Engineer: The binder covers a surface of helices and adjoining loops on a DUF86 domain-containing protein from Bacteroidales, where nonpolar side chains lie among charged and polar ones. The binder is a nanobody.

The target sequence is: MYDTEIIRSSLLKVEIAIDRILERSETIHSSDDFLSTPTGVERMESICMLLIAIGESIKRVDKATDKQLLSQYPEIDWKGVMGMRDIIAHHYFDIDADVVFDVMKNNLPAVKETIDKMITKLFNI

The starting nanobody is: QLQLVESGGGLVQAGGSMRLSCAASRNIAWYSVGWHRQAPGKQRELVAKILDEDTDYADSVKGRFTISRDNTKNTVYLQMNSLKVEDTAVYYCAASLVMSTDLYWGQGTQVTVSS

Structure prediction before any mutation:
Amino acid sequence: MYDTEIIRSSLLKVEIAIDRILERSETIHSSDDFLSTPTGVERMESICMLLIAIGESIKRVDKATDKQLLSQYPEIDWKGVMGMRDIIAHHYFDIDADVVFDVMKNNLPAVKETIDKMITKLFNI
Amino acid sequence: QLQLVESGGGLVQAGGSMRLSCAASRNIAWYSVGWHRQAPGKQRELVAKILDEDTDYADSVKGRFTISRDNTKNTVYLQMNSLKVEDTAVYYCAASLVMSTDLYWGQGTQVTVSS
């Protein structure tokens, strides 16, 4: 039996975090835009903190659903999502602006779309 | 664009050992990297994968194969011990960025285990 309050809260936090990343990267059109100004670097760091929060919130969903919800959406590599905190912490000096940009541009929109589907299906909204 | 180049394959006697290497063209800290193999007439199968420190193995290779990474060299290794004739295959390195299931593939390296 799912704890619907934990699942709802955690999924909503993921959506908020993704929306903030997309807003903060609105003027970022290449990885060089992260590195060319102090403001760009601050945004990259902010995005990394939000990626950590996304990973932790998804871990909560996975535990609360006994690993049975995320497996229904195999179009996303959820182990990768849940691993973001450890990846960022363990590879702090190896963070590559190209990789951050690629995740932001090519992967987060699909994660958001998938989270929207989960919320709609689970809560009929 | 991520490029992957495998090396280390060849001929080995059953019971022997071999180490495969997968050199990446860029930093792979945020990538899930794995080894797949395809024996003649069979479907390609996942053998092992690593994301950060988390590893996963196919049941057929557990205890015999070890995947590892050296991020300073952007390289992932597959140590293959106690090799069997049925391990004969083309071994492919594959990688995907975290969150994505889209794979970048290497060209493959042949491993042949003789009895």

What kind of evidence do we have?

Analyst: The structures and outcomes are all computed predictions, with no binding measurements behind them. Each design is compared with the parent, meaning the best design up to that point.

Engineer: Start in the binder's CDR3. How does the Met99 to Asn design bind compared with the parent?

Analyst: It is predicted to bind far more weakly, so Met99 stays. The methionine lies against target Val81, Met84, Val103, Asn107, Leu108 and Val111, with a backbone hydrogen bond to target Asp77. The asparagine design has no reliable placement, but a short, polar amide probably suits this largely oily pocket poorly.

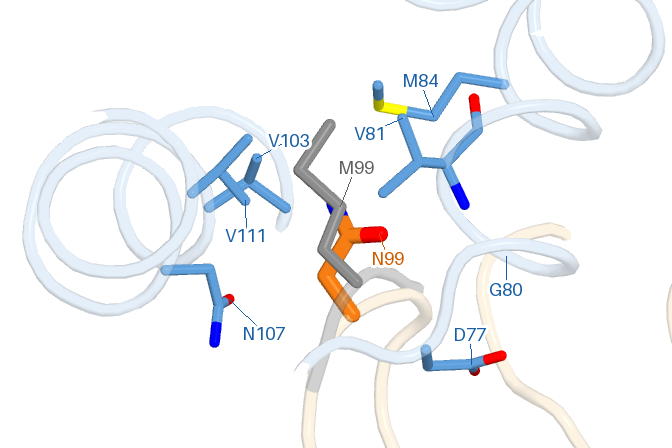
Binder Met99 to Asn, with the old side chain gray, the new one orange, and target residues including Val81, Met84 and Val103 blue. In every panel, a dashed line is a polar contact in that particular model; the text counts only contacts that most of the models share.

Engineer: Does Ser96 to Thr, also in CDR3, gain affinity?

Analyst: No, predicted affinity drops, and the change is discarded. Binder Ser96 only grazes target Asp77, and the threonine design cannot be placed with confidence. The extra methyl might disturb the loop, but so faint a contact doesn't explain the loss.

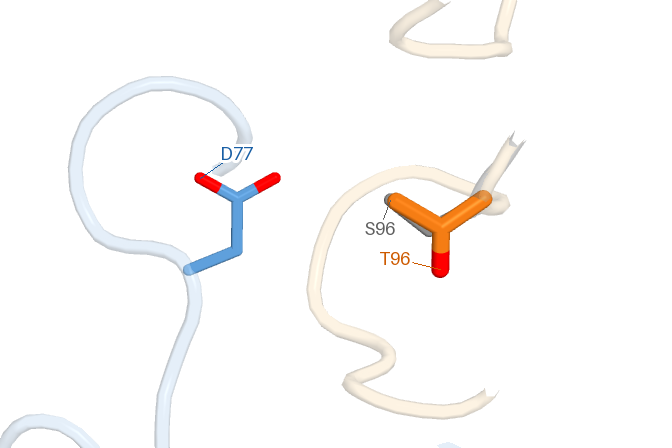
Binder Ser96 to Thr, beside target Asp77.

Engineer: If the binder carried Ser96 to Glu instead, would binding get stronger?

Analyst: No, it is expected to weaken, so serine remains. No dependable bound structure emerges. Glutamate could be repelled by target Asp77, though neutral threonine also loses, so limited room may be the common cause.

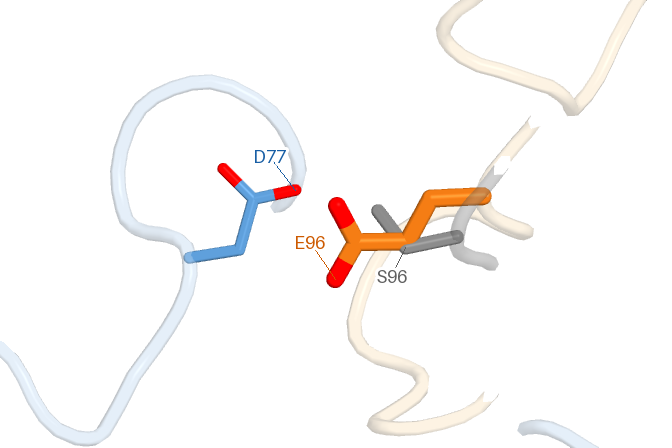
Binder Ser96 to Glu, with target Asp77.

Engineer: How does Val98 to Ile, in the same loop, compare with the parent?

Analyst: Its modelled binding is weaker, and valine is kept. Binder Val98 rests on target Gly80 and Met84, while the isoleucine's position is uncertain. Packing against glycine brings a side chain close to the helix backbone, which may leave no space for another carbon.

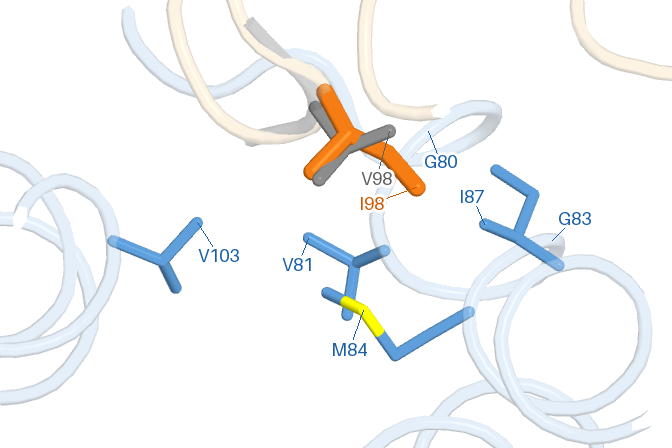
Binder Val98 to Ile, near target Gly80, Met84 and Ile87.

Engineer: Is Leu51 to Glu, in CDR2, a change that raises affinity?

Analyst: No, it sharply reduces predicted affinity, so leucine stays. Binder Leu51 makes a nonpolar contact with target Ile87, and the glutamate design finds no convincing fit. Burying a charge against that hydrocarbon side chain is probably costly.

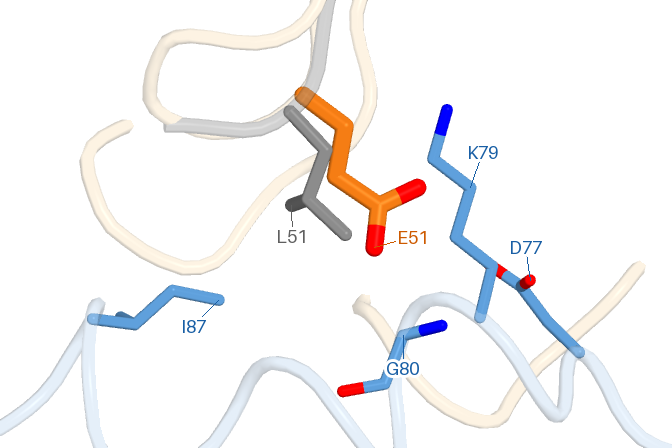
Binder Leu51 to Glu, with target Asp77, Lys79, Gly80 and Ile87.

Engineer: Would Ala29 to Ile, in CDR1, strengthen binding?

Analyst: Yes, binding is predicted to strengthen, and this design becomes the parent. Both side chains touch target His91, but isoleucine plausibly covers more of the ring. Elsewhere, binder Asp54 gains a salt bridge to target Lys79, and binder Leu97 reaches target Val99. Binder Trp30 picks up target Asp96 while leaving target Leu51, Val100 and Val103, so the benefit may partly reflect a wider resettling.

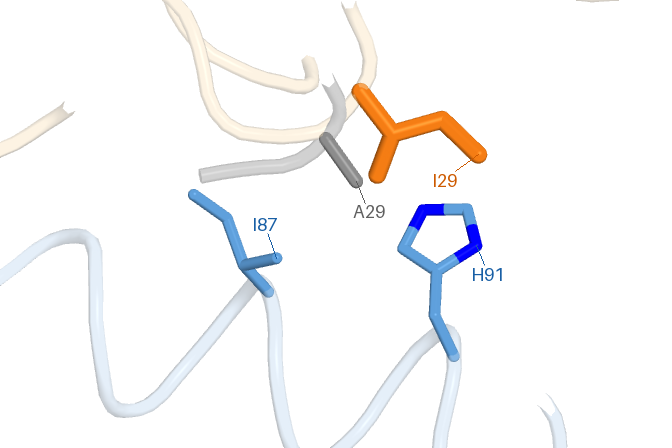
Binder Ala29 to Ile, beside target Ile87 and His91.

Engineer: With Ile29 carried forward, how does Glu53 to Thr in CDR2 fare?

Analyst: It is predicted to bind about as well as the parent, which is retained. Binder Glu53 only brushes target His90, and threonine makes no lasting contact, suggesting that this side chain contributes little.

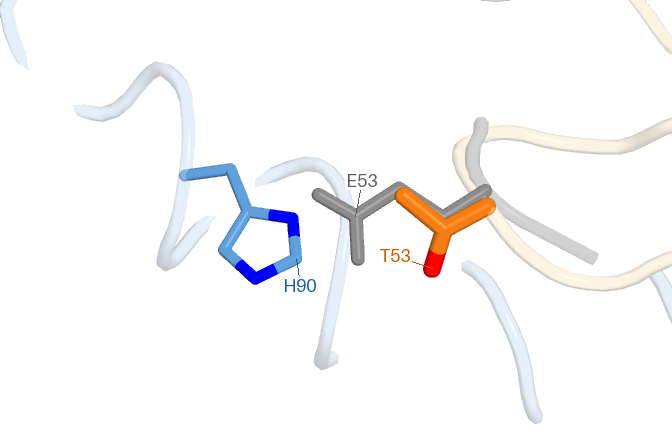
Binder Glu53 to Thr, near target His90.

Engineer: Next door, does Asp52 to Leu improve affinity?

Analyst: No, computed affinity falls steeply, and aspartate stays. Binder Asp52 lies against target Ile87 and hydrogen bonds to target His90. The leucine design has no trustworthy placement. Leucine has a similar branched shape but no side-chain oxygen to accept that bond, which likely matters.

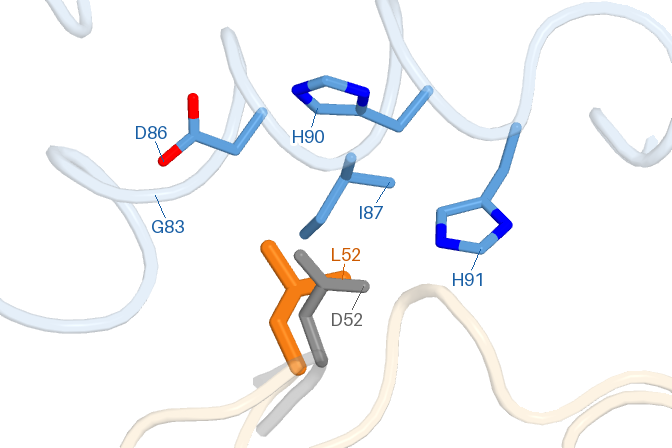
Binder Asp52 to Leu, among target Asp86, Ile87, His90 and His91.

Engineer: If CDR3 carried Met99 to Thr, would the binder hold more tightly?

Analyst: No, its hold is expected to be much weaker, so methionine remains. In this parent, binder Met99 nestles among target Gly80, Val81, Met84, Val103 and Asn107, with a backbone hydrogen bond to that asparagine. The threonine design's contacts are uncertain. As with the earlier change here, the replacement seems too short and polar to fill the pocket.

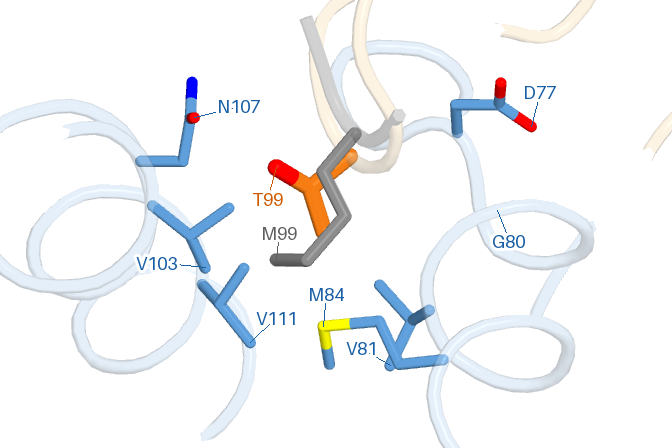
Binder Met99 to Thr, with target Gly80, Val81, Met84, Val103 and Asn107.

Engineer: Describe how the Leu97 to Val design, also changed in CDR3, binds.

Analyst: Its predicted binding is about level with the parent's, and the change isn't adopted. Binder Leu97 touches target Val99 and Asp102, while the shorter valine reaches only target Val99. Leucine's contact with the aspartate apparently adds little.

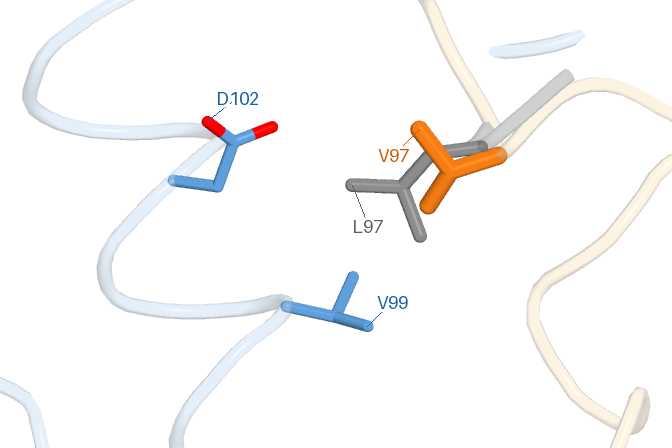
Binder Leu97 to Val, beside target Val99 and Asp102.

Engineer: Is there an affinity gain from Arg26 to Ile in CDR1?

Analyst: No, modelled affinity is essentially unchanged, and arginine stays. Binder Arg26 forms a salt bridge with target Asp96, whereas isoleucine has no persistent partner. Charged groups give up favorable interactions with water when they pair, which may leave this bridge with little net value.

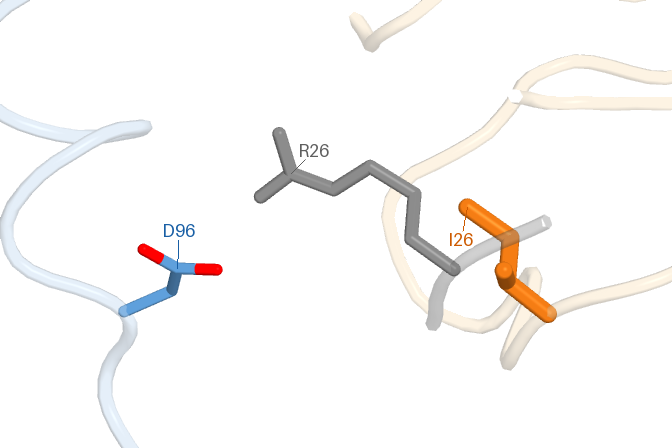
Binder Arg26 to Ile, with target Asp96.

Engineer: Would binding get stronger with Trp30 to Ile in that loop?

Analyst: No, it is predicted to weaken greatly, so tryptophan is kept. Binder Trp30 spreads across target Met84, Ile87, Ile88, Ile95, Asp96 and Val99. With isoleucine, no bound arrangement is reliable. Both residues are hydrophobic, so the patch probably needs the breadth of the indole ring as well.

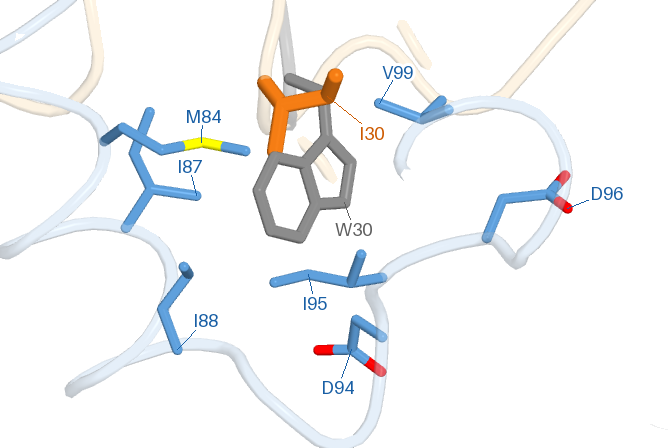
Binder Trp30 to Ile, among target Met84, Ile87, Ile88, Ile95 and Val99.

Engineer: How does the neighboring change, Ile29 to Trp, compare with the parent?

Analyst: That design binds far more weakly in the prediction, and isoleucine stays. Binder Ile29 sits against target His91, but the tryptophan design can't be confidently positioned. A site that favors isoleucine over alanine may still be too tight for a double ring.

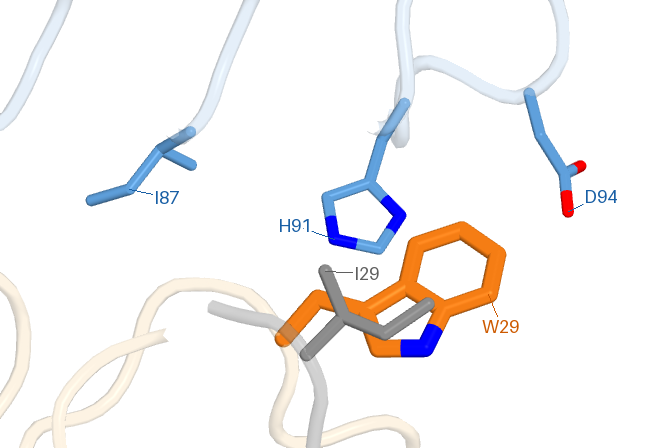
Binder Ile29 to Trp, near target Ile87, His91 and Asp94.

Engineer: Back in CDR3, does Leu97 to Tyr raise affinity?

Analyst: Yes, predicted affinity improves greatly, making this the new parent. Tyrosine keeps leucine's contacts with target Val99 and Asp102, extends to target Val103 and Asn107, and hydrogen bonds to that asparagine. A ring with a polar tip seems well matched to this mixed surface.

Binder Trp30 also gains contact with target Val100 and a hydrogen bond to the backbone of target Asp94. Binder Tyr31 meets target Val99, while binder Asp54 loses its bridge to target Lys79.

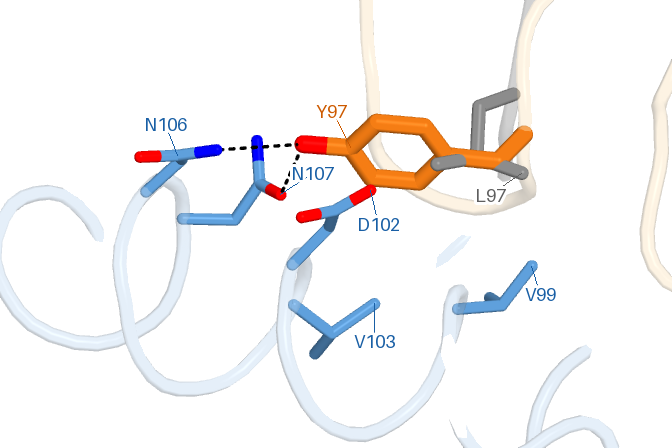
Binder Leu97 to Tyr, with target Val99, Asp102, Val103 and Asn107.

Engineer: If that position went from Tyr97 to His, would binding strengthen?

Analyst: No, it is expected to stay about the same, so tyrosine remains. Histidine keeps target Val99 and Asp102, loses target Val103 and Asn107, and hydrogen bonds to the aspartate instead. Binder Met99 also loses touch with target Gly80. This suggests that a ring able to hydrogen bond matters more than its particular partner.

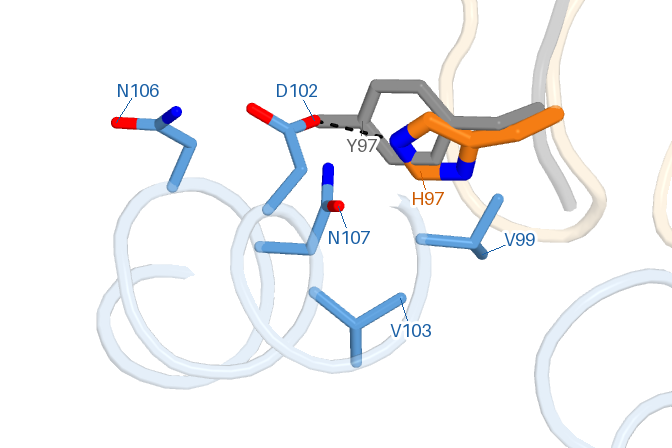
Binder Tyr97 to His, beside target Val99, Asp102, Val103 and Asn107.

Engineer: How does Asp52 to Leu in CDR2 behave now that the parent has Tyr97?

Analyst: Modelled binding is again much weaker, and aspartate is retained. Here binder Asp52 touches target Ile87 and His90 and hydrogen bonds to target His90 and His91. Leucine lies against target Asp86 and Ile87 without those bonds. Binder Trp30 also loses target Met84, and binder Leu51 and Val98 lose target Ile87, so the aspartate may help seat all three loops.

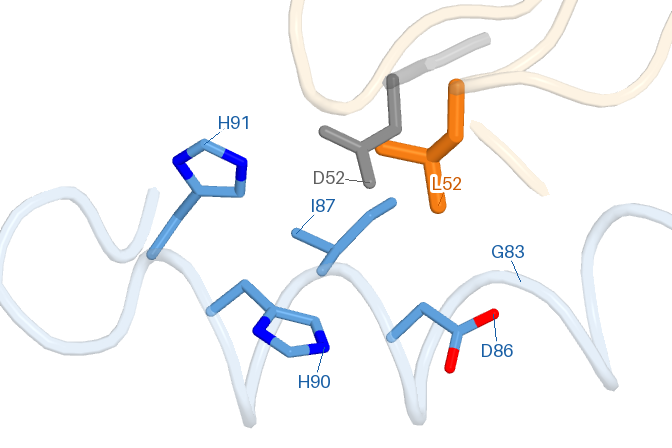
Binder Asp52 to Leu, with target Asp86, Ile87, His90 and His91.

Engineer: Is Ile29 to Phe, in CDR1, a gain in affinity?

Analyst: No, it lowers predicted affinity, and isoleucine stays. Both side chains touch target His91 and Asp94, so the contacts don't explain the difference. Given the larger loss with tryptophan, the site may prefer a compact aliphatic group to a ring.

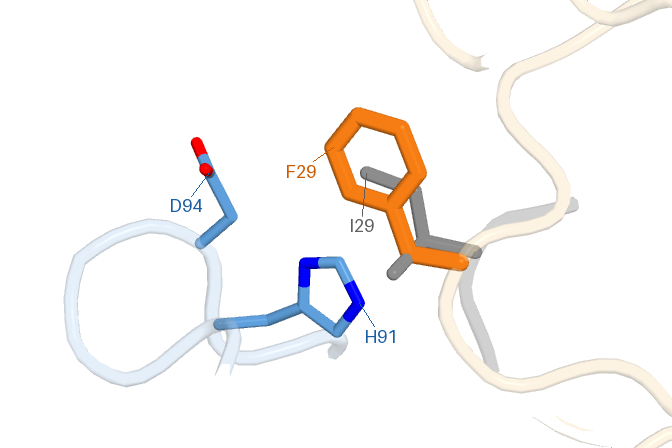
Binder Ile29 to Phe, near target His91 and Asp94.

Engineer: Which design comes out best overall?

Analyst: The one carrying Ala29 to Ile and Leu97 to Tyr. It is predicted to bind far better than the starting nanobody, with moderate confidence in the modelled interface.

Its sequence is: QLQLVESGGGLVQAGGSMRLSCAASRNIIWYSVGWHRQAPGKQRELVAKILDEDTDYADSVKGRFTISRDNTKNTVYLQMNSLKVEDTAVYYCAASYVMSTDLYWGQGTQVTVSS

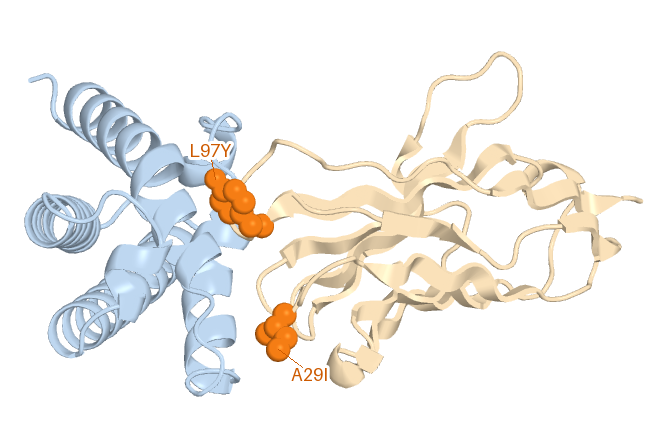
The whole final complex, with the target pale blue, the binder pale orange, and binder Ile29 and Tyr97 as orange spheres.

Engineer: What does this target want from a binder?

Analyst: The predictions favor large hydrophobic anchors supported by well-placed hydrogen bonds. Binder Trp30 supplies a broad ring over target Met84, Ile87 and Ile88, and binder Met99 a long, flexible chain among target Val81, Met84 and Val103. Binder Asp52 provides acceptors for target His90 and His91. At binder position 97, the preference is for a hydrogen-bonding ring, tyrosine or histidine, and at position 29 for a medium aliphatic side chain against target His91. Binder Leu51 and Val98 complete the nonpolar packing.

On the binder, the predictions argue against shrinking the anchors, putting a negative charge at 51, trading Asp52 for a nonpolar residue, placing bulky aromatics at 29, or enlarging Ser96 or Val98. Binder Arg26 and Glu53 look more forgiving, though each is judged on a single replacement.